# Mutating a minibinder against a bacterial response regulator

The starting design is a 64-residue, three-helix minibinder that sits against helices and loops of its target, a bacterial two-component response regulator. All structures and effects on binding described here come from computation rather than experiment.

Target sequence: MKKILIVEDDKDIAKALTIRLKSCNYQVDTAADVVQGVNHVVNNVPDLILLDISIPAGDGFLLAERVKCLPQVGNIPIIFMTANKKPELKKKAEEYGAAAFFEKPFDSNKLLARIAQLLQ

Starting design: NELAGLARAFARVLNPSDAAIMRREVEKLMRESDKTGRERRETEEAIEDAERRFRRMAKEEADQ

Predicted structure:
Amino acid sequence: MKKILIVEDDKDIAKALTIRLKSCNYQVDTAADVVQGVNHVVNNVPDLILLDISIPAGDGFLLAERVKCLPQVGNIPIIFMTANKKPELKKKAEEYGAAAFFEKPFDSNKLLARIAQLLQ
Amino acid sequence: NELAGLARAFARVLNPSDAAIMRREVEKLMRESDKTGRERRETEEAIEDAERRFRRMAKEEADQ
Repeated sequence: MKKILIVEDDKDIAKALTIRLKSCNYQVDTAADVVQGVNHVVNNVPDLILLDISIPAGDGFLLAERVKCLPQVGNIPIIFMTANKKPELKKKAEEYGAAAFFEKPFDSNKLLARIAQLLQ
Repeated sequence: NELAGLARAFARVLNPSDAAIMRREVEKLMRESDKTGRERRETEEAIEDAERRFRRMAKEEADQ
């Protein structure tokens, strides 16, 4: 069973995404900030990270930077999501090697299809 | 009430294709909960609000 880590500071959004992913038989962990996110990654390595780049205490790109610098977990695919439509955010996500980039609100079927492709 | 918050969050993060899933899953959690009559009404209102938001989003997409 594949494990997905959701990094999202809004508990209700994290729960909605958790429900959607668990309906497809994924294990799901959540983290509310960069510190929790890094701790989850190192303590229970996920197969994929779904990362909101608008989380507090910095941005979600800080999490991506820290994970990519860790030799044991640097290849975990990271899907970014954001409510912010600024085009520079998509370019920055691509510079961090984003596996995909989704603007909220997004089609969960497209998200799930991309996740399945990445975890095949 | 966390179930009402959950219903509204579906409409903030996901799109109209997920409306049926939102209703089904929130109703399932409500049946499994010990929520009061007031909390159940609040949750039902939140589901309906989220469904109205989904319908507006679908209409806006069709108009483009």

On the binder's first helix, Leu6, Ala9, Phe10 and Val13 cover a target surface that includes Ile13, Ala16, Leu17 and Ile19. The following loop runs along target Phe106. The second helix meets target Ile19, Arg20, Asp107 and Ser108, while Met57 of the third rests on target Pro105. Each candidate mutates the best binder so far, called the reference, and is compared with it.

## Ala9→Lys

Q: How is binding affected by Ala9→Lys?

A: Very negatively, the prediction says. Ala9, in the first helix, lies against target Asp12 and Ile13. With lysine the binder cannot be placed reliably, so its contacts are unknown. The long side chain may lack room, despite the nearby negative charge. Ala9 stays.

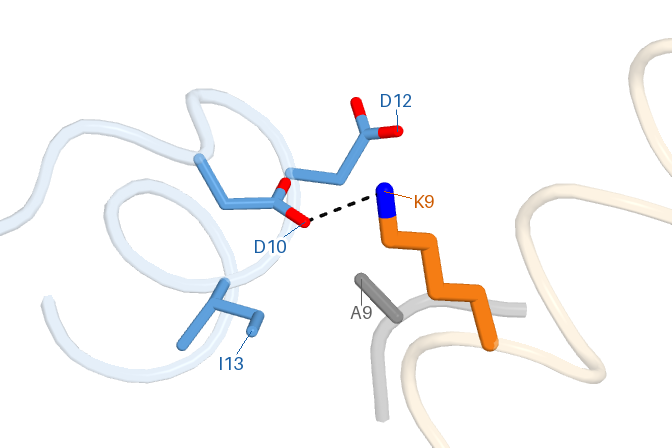
Ala9→Lys beside target Asp10, Asp12 and Ile13, with the old side chain gray, the new one orange and target residues blue. Here and below, any dashes link polar atoms that lie close in one sampled model; the text counts only contacts that most of the models share.

## Ser17→Tyr

Q: Is the Ser17→Tyr candidate expected to bind less well than the reference?

A: Yes, weaker binding is predicted. Ser17, in the second helix, hydrogen-bonds to target Asp107. The candidate's pose is uncertain, but tyrosine plausibly holds its hydroxyl too far out to replace that bond. Ser17 is kept.

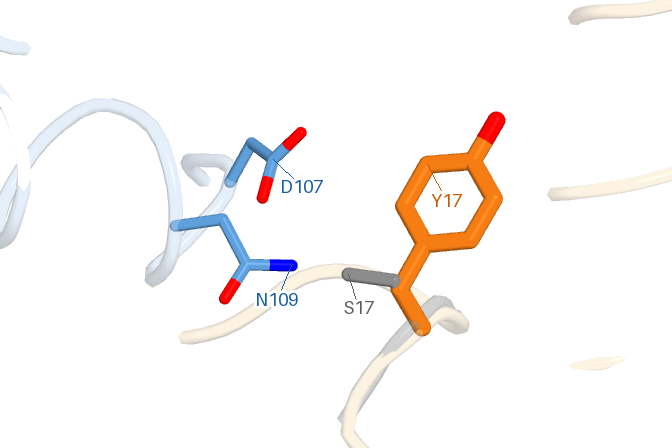
Ser17→Tyr with target Asp107 and Asn109.

## Arg12→Lys

Q: Is Arg12→Lys likely to make the binder stickier toward the target?

A: No, likely less sticky. Arg12 forms a salt bridge from the first helix to target Asp10, and no dependable pose emerges with lysine. Since both are positive, arginine's reach or broad guanidinium group probably matters. Arg12 remains.

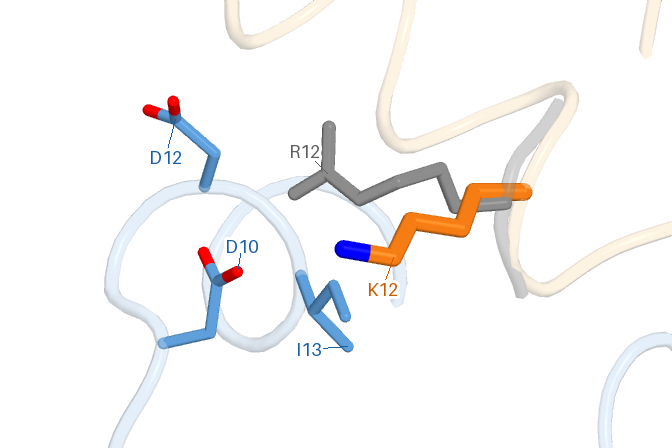
Arg12→Lys with target Asp10, Asp12 and Ile13.

## Asp18→Ile

Q: Is the Asp18→Ile candidate predicted to bind more weakly than the reference, or more strongly?

A: Far more weakly, most likely. Although close to the like charge of target Asp107, Asp18 of the second helix forms a salt bridge with target Arg20 and hydrogen-bonds to the side chain and backbone of target Ser108. Isoleucine's hydrocarbon side chain can make none of these bonds, which may explain the loss, though the candidate's placement is unreliable. Asp18 stays.

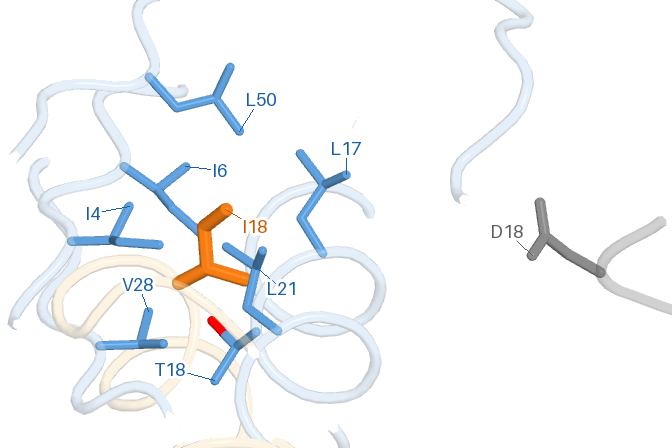
Asp18→Ile laid onto the reference's pose, with target residues including Leu17, Thr18 and Leu21.

## Gly5→Arg

Q: What is the expected binding outcome of Gly5→Arg?

A: Likely much improved relative to the reference. Gly5, in the first helix, only grazes target Asp12. Arginine lies against that aspartate and forms a salt bridge with it, while binder Arg12 gains contact with target Ile13. Pairing with an underused negative charge probably drives the gain. This candidate becomes the reference.

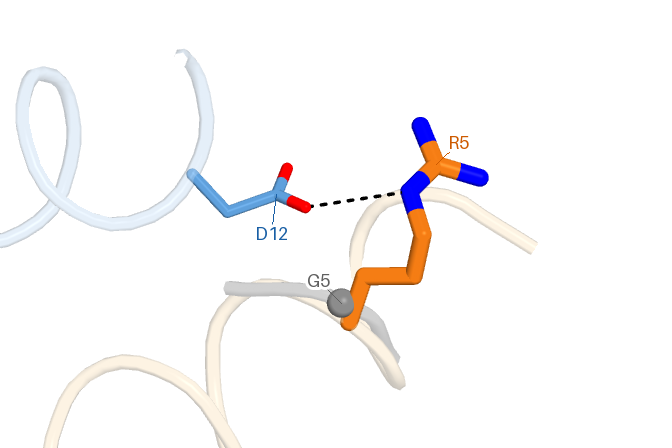
Gly5→Arg with target Asp12.

## Leu29→Asp

Q: Does Leu29→Asp strengthen the binder's modelled hold on the target?

A: No, predicted binding gets much weaker. Leu29, in the second helix, just brushes target Ile19, whereas aspartate forms a salt bridge with target Lys15. These contacts do not explain the drop; aspartate's low helix propensity or the cost of shedding its water might. Leu29 is retained.

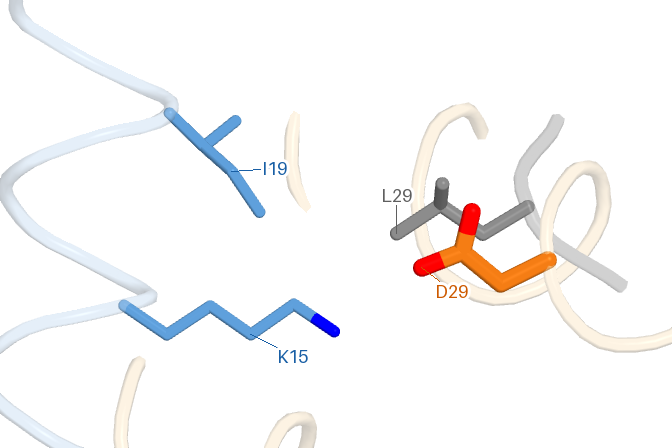
Leu29→Asp with target Lys15 and Ile19.

## Val13→Asp

Q: How is binding affected by Val13→Asp?

A: Negatively, by a large computed margin. Val13 nestles among target Ile13, Leu17, Lys104 and Phe106, and shares a backbone hydrogen bond with that phenylalanine. Aspartate yields no trustworthy pose, presumably because a charge is costly to bury in such greasy surroundings. Val13 stays.

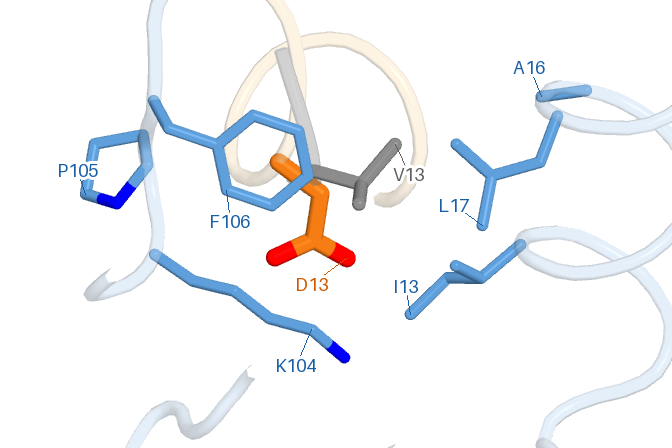
Val13→Asp with target Ile13, Leu17, Lys104 and Phe106.

## Ile21→Phe

Q: Is the Ile21→Phe candidate expected to bind less well than the reference?

A: No, far better binding is predicted. From the second helix, Ile21 contacts only target Arg20, while phenylalanine spreads across target Ile19, Arg20 and Ser23. Covering more of this helix, particularly its nonpolar surface, is the likely benefit. Phe21 joins Arg5 in the reference.

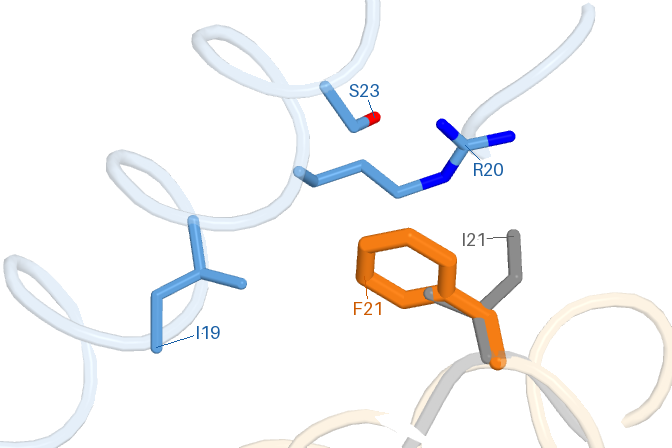
Ile21→Phe with target Ile19, Arg20 and Ser23.

## Val13→Ile

Q: Is Val13→Ile likely to make the binder stickier?

A: No, likely less sticky. Isoleucine preserves the backbone hydrogen bond and the contacts with target Ile13, Leu17 and Lys104, but loses valine's packing against target Phe106. Taken with the aspartate result, this suggests a site that selects for shape as well as nonpolar character. Valine is kept.

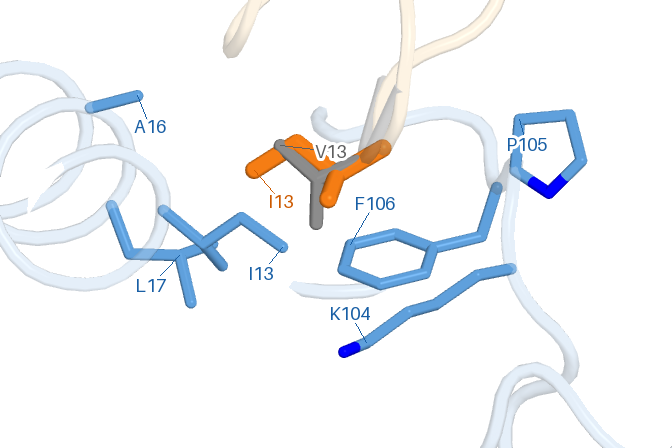
Val13→Ile with target Ile13, Leu17, Lys104 and Phe106.

## Asn15→Gly

Q: Is the Asn15→Gly candidate predicted to bind more weakly than the reference, or more strongly?

A: More strongly, most likely. Asn15, in the binder's loop, leans on target Phe106 and Asp107. Glycine gives up this packing and keeps only the backbone hydrogen bond to target Phe106, so the contacts do not account for the gain. The loop may simply adopt its bound shape more easily. Gly15 is carried forward.

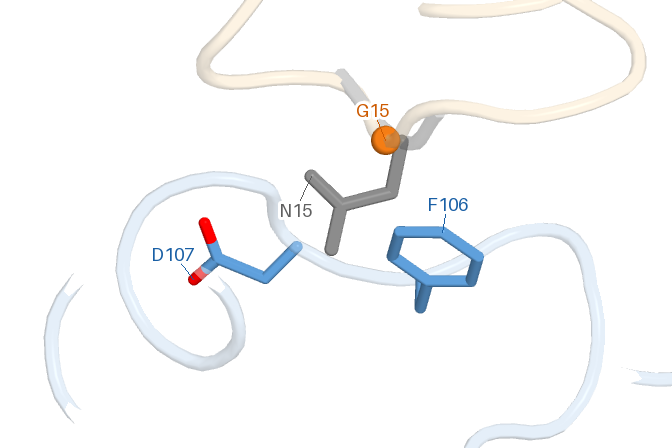
Asn15→Gly with target Phe106 and Asp107.

## Leu29→Tyr

Q: What is the expected binding outcome of Leu29→Tyr?

A: Likely comparable to the reference. Tyrosine rests on target Ile19, which leucine hardly reaches, yet the fuller contact brings no clear benefit. This edge position seems to accept large uncharged residues more readily than aspartate. Leu29 stays.

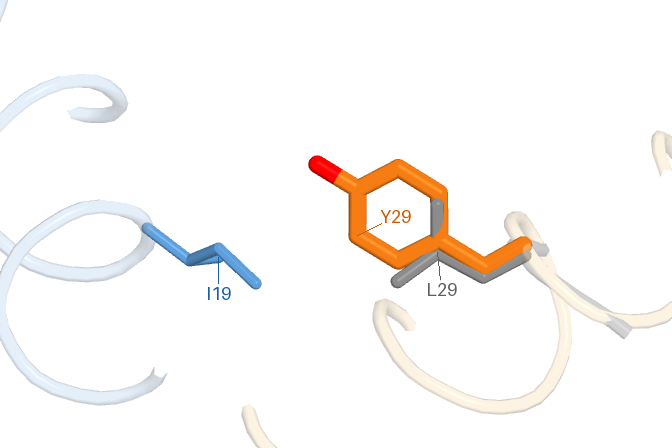
Leu29→Tyr with target Ile19.

## Ala9→Val

Q: Does Ala9→Val strengthen the binder's predicted hold?

A: No, modelled binding gets weaker. Valine touches target Asp12 and Ile13 as alanine does, but binder Arg12 loses its contact with target Ile13. Since lysine also fares poorly here, the space probably suits a small side chain. Ala9 remains.

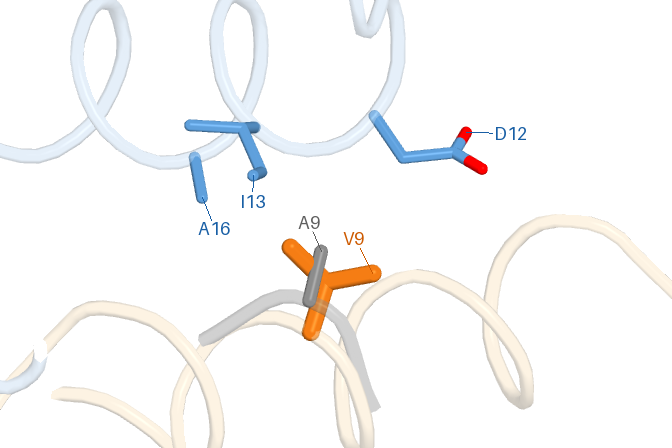
Ala9→Val with target Asp12, Ile13 and Ala16.

## Leu14→Phe

Q: How is binding affected by Leu14→Phe?

A: It isn't, really, according to the prediction. In the reference, loop residue Leu14 meets target Arg20, Phe106 and Ser108. Phenylalanine keeps these and adds target Ala16 and Leu17, but leucine apparently fills the space well enough. The reference is unchanged.

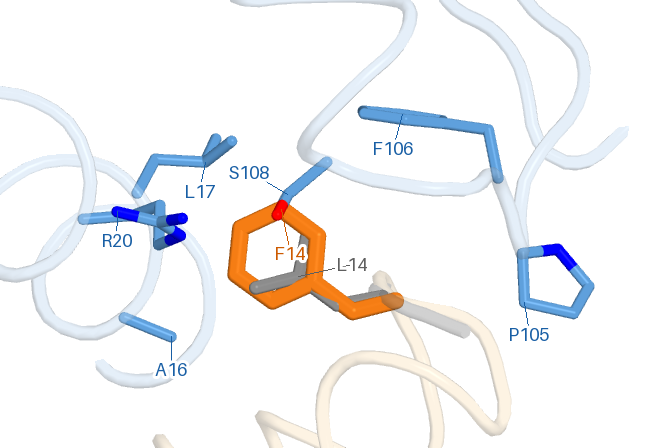
Leu14→Phe with target Ala16, Leu17, Arg20, Phe106 and Ser108.

## Glu25→Trp

Q: Is the Glu25→Trp candidate expected to bind less well than the reference?

A: No, comparable binding is predicted. Both side chains reach from the second helix to target Ile19, and the large ring finds no further partner, suggesting a tolerant position. Glu25 is kept.

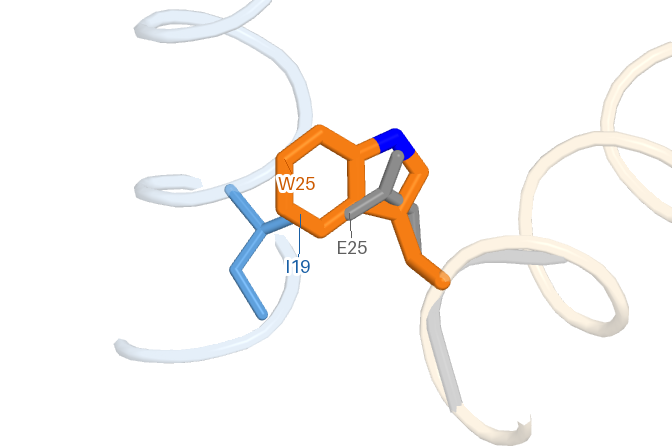
Glu25→Trp with target Ile19.

## Gly15→Lys

Q: Is Gly15→Lys likely to make the binder stickier?

A: No, likely about unchanged. Lysine keeps glycine's backbone hydrogen bond and adds packing against target Pro105, Phe106 and Asp107. However, binder Ser17 loses its bond to target Asp107, and binder Asp18 loses its bond to the backbone of target Ser108 while escaping the nearby like charge. These changes may cancel. Gly15 stays, although small size is evidently not required here.

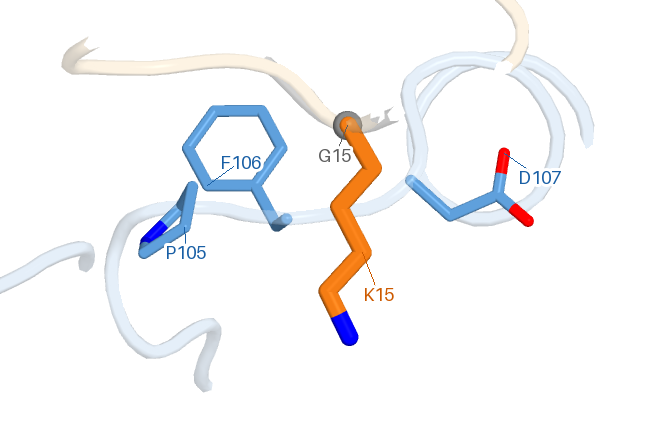
Gly15→Lys with target Pro105, Phe106 and Asp107.

## Phe21→Leu

Q: Is the Phe21→Leu candidate predicted to bind more weakly than the reference, or more strongly?

A: Probably neither; the two are predicted to be roughly equal. Leucine keeps target Ile19 and Arg20 but misses Ser23. Elsewhere, binder Ser17 switches its hydrogen bond from target Asp107 to Asn109, binder Leu14 leaves target Ser108, and binder Asp18 is no longer close to target Asp107. Reaching target Ile19, which the original isoleucine does not do, may be what counts. Phe21 remains.

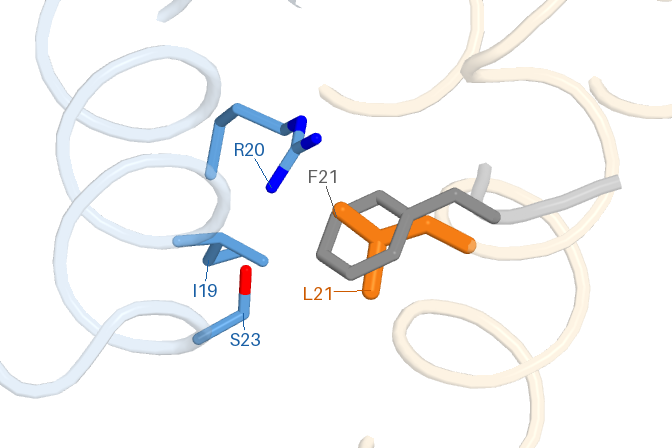
Phe21→Leu with target Ile19, Arg20 and Ser23.

## Gly5→Arg, Asn15→Gly and Ile21→Phe together

The best design overall carries these three mutations. It is predicted to bind far better than the start, with a confidently modelled interface.

Final design: NELARLARAFARVLGPSDAAFMRREVEKLMRESDKTGRERRETEEAIEDAERRFRRMAKEEADQ

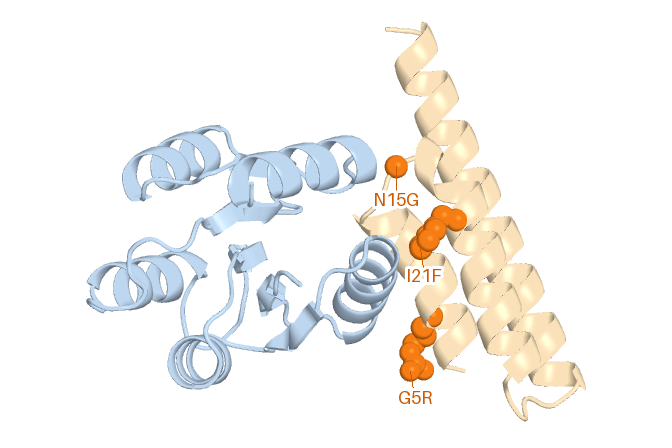
The whole final complex, with the target pale blue, the binder pale orange and the side chains that differ from the start as orange spheres.

The predictions favor a closely fitted nonpolar center on the binder: a small alanine at position 9, valine at 13 against target Ile13, Leu17 and Phe106, and leucine or phenylalanine at 14. At binder position 21, they favor phenylalanine or leucine spanning target Ile19 and Arg20.

Around this center they favor matched polar partners: binder Arg5 and Arg12 for target Asp12 and Asp10, binder Ser17 for target Asp107, and binder Asp18 for target Arg20 and Ser108. Binder positions 13 and 15 hold target Phe106 through backbone hydrogen bonds, with glycine or lysine at 15 preferred to asparagine.

The binder changes they disfavor are larger residues at 9, lysine at 12, aspartate or isoleucine at 13, tyrosine at 17, isoleucine at 18 and aspartate at 29. Aromatic rings at 14, 25 and 29 are tolerated but bring no clear predicted gain, even where they add contacts.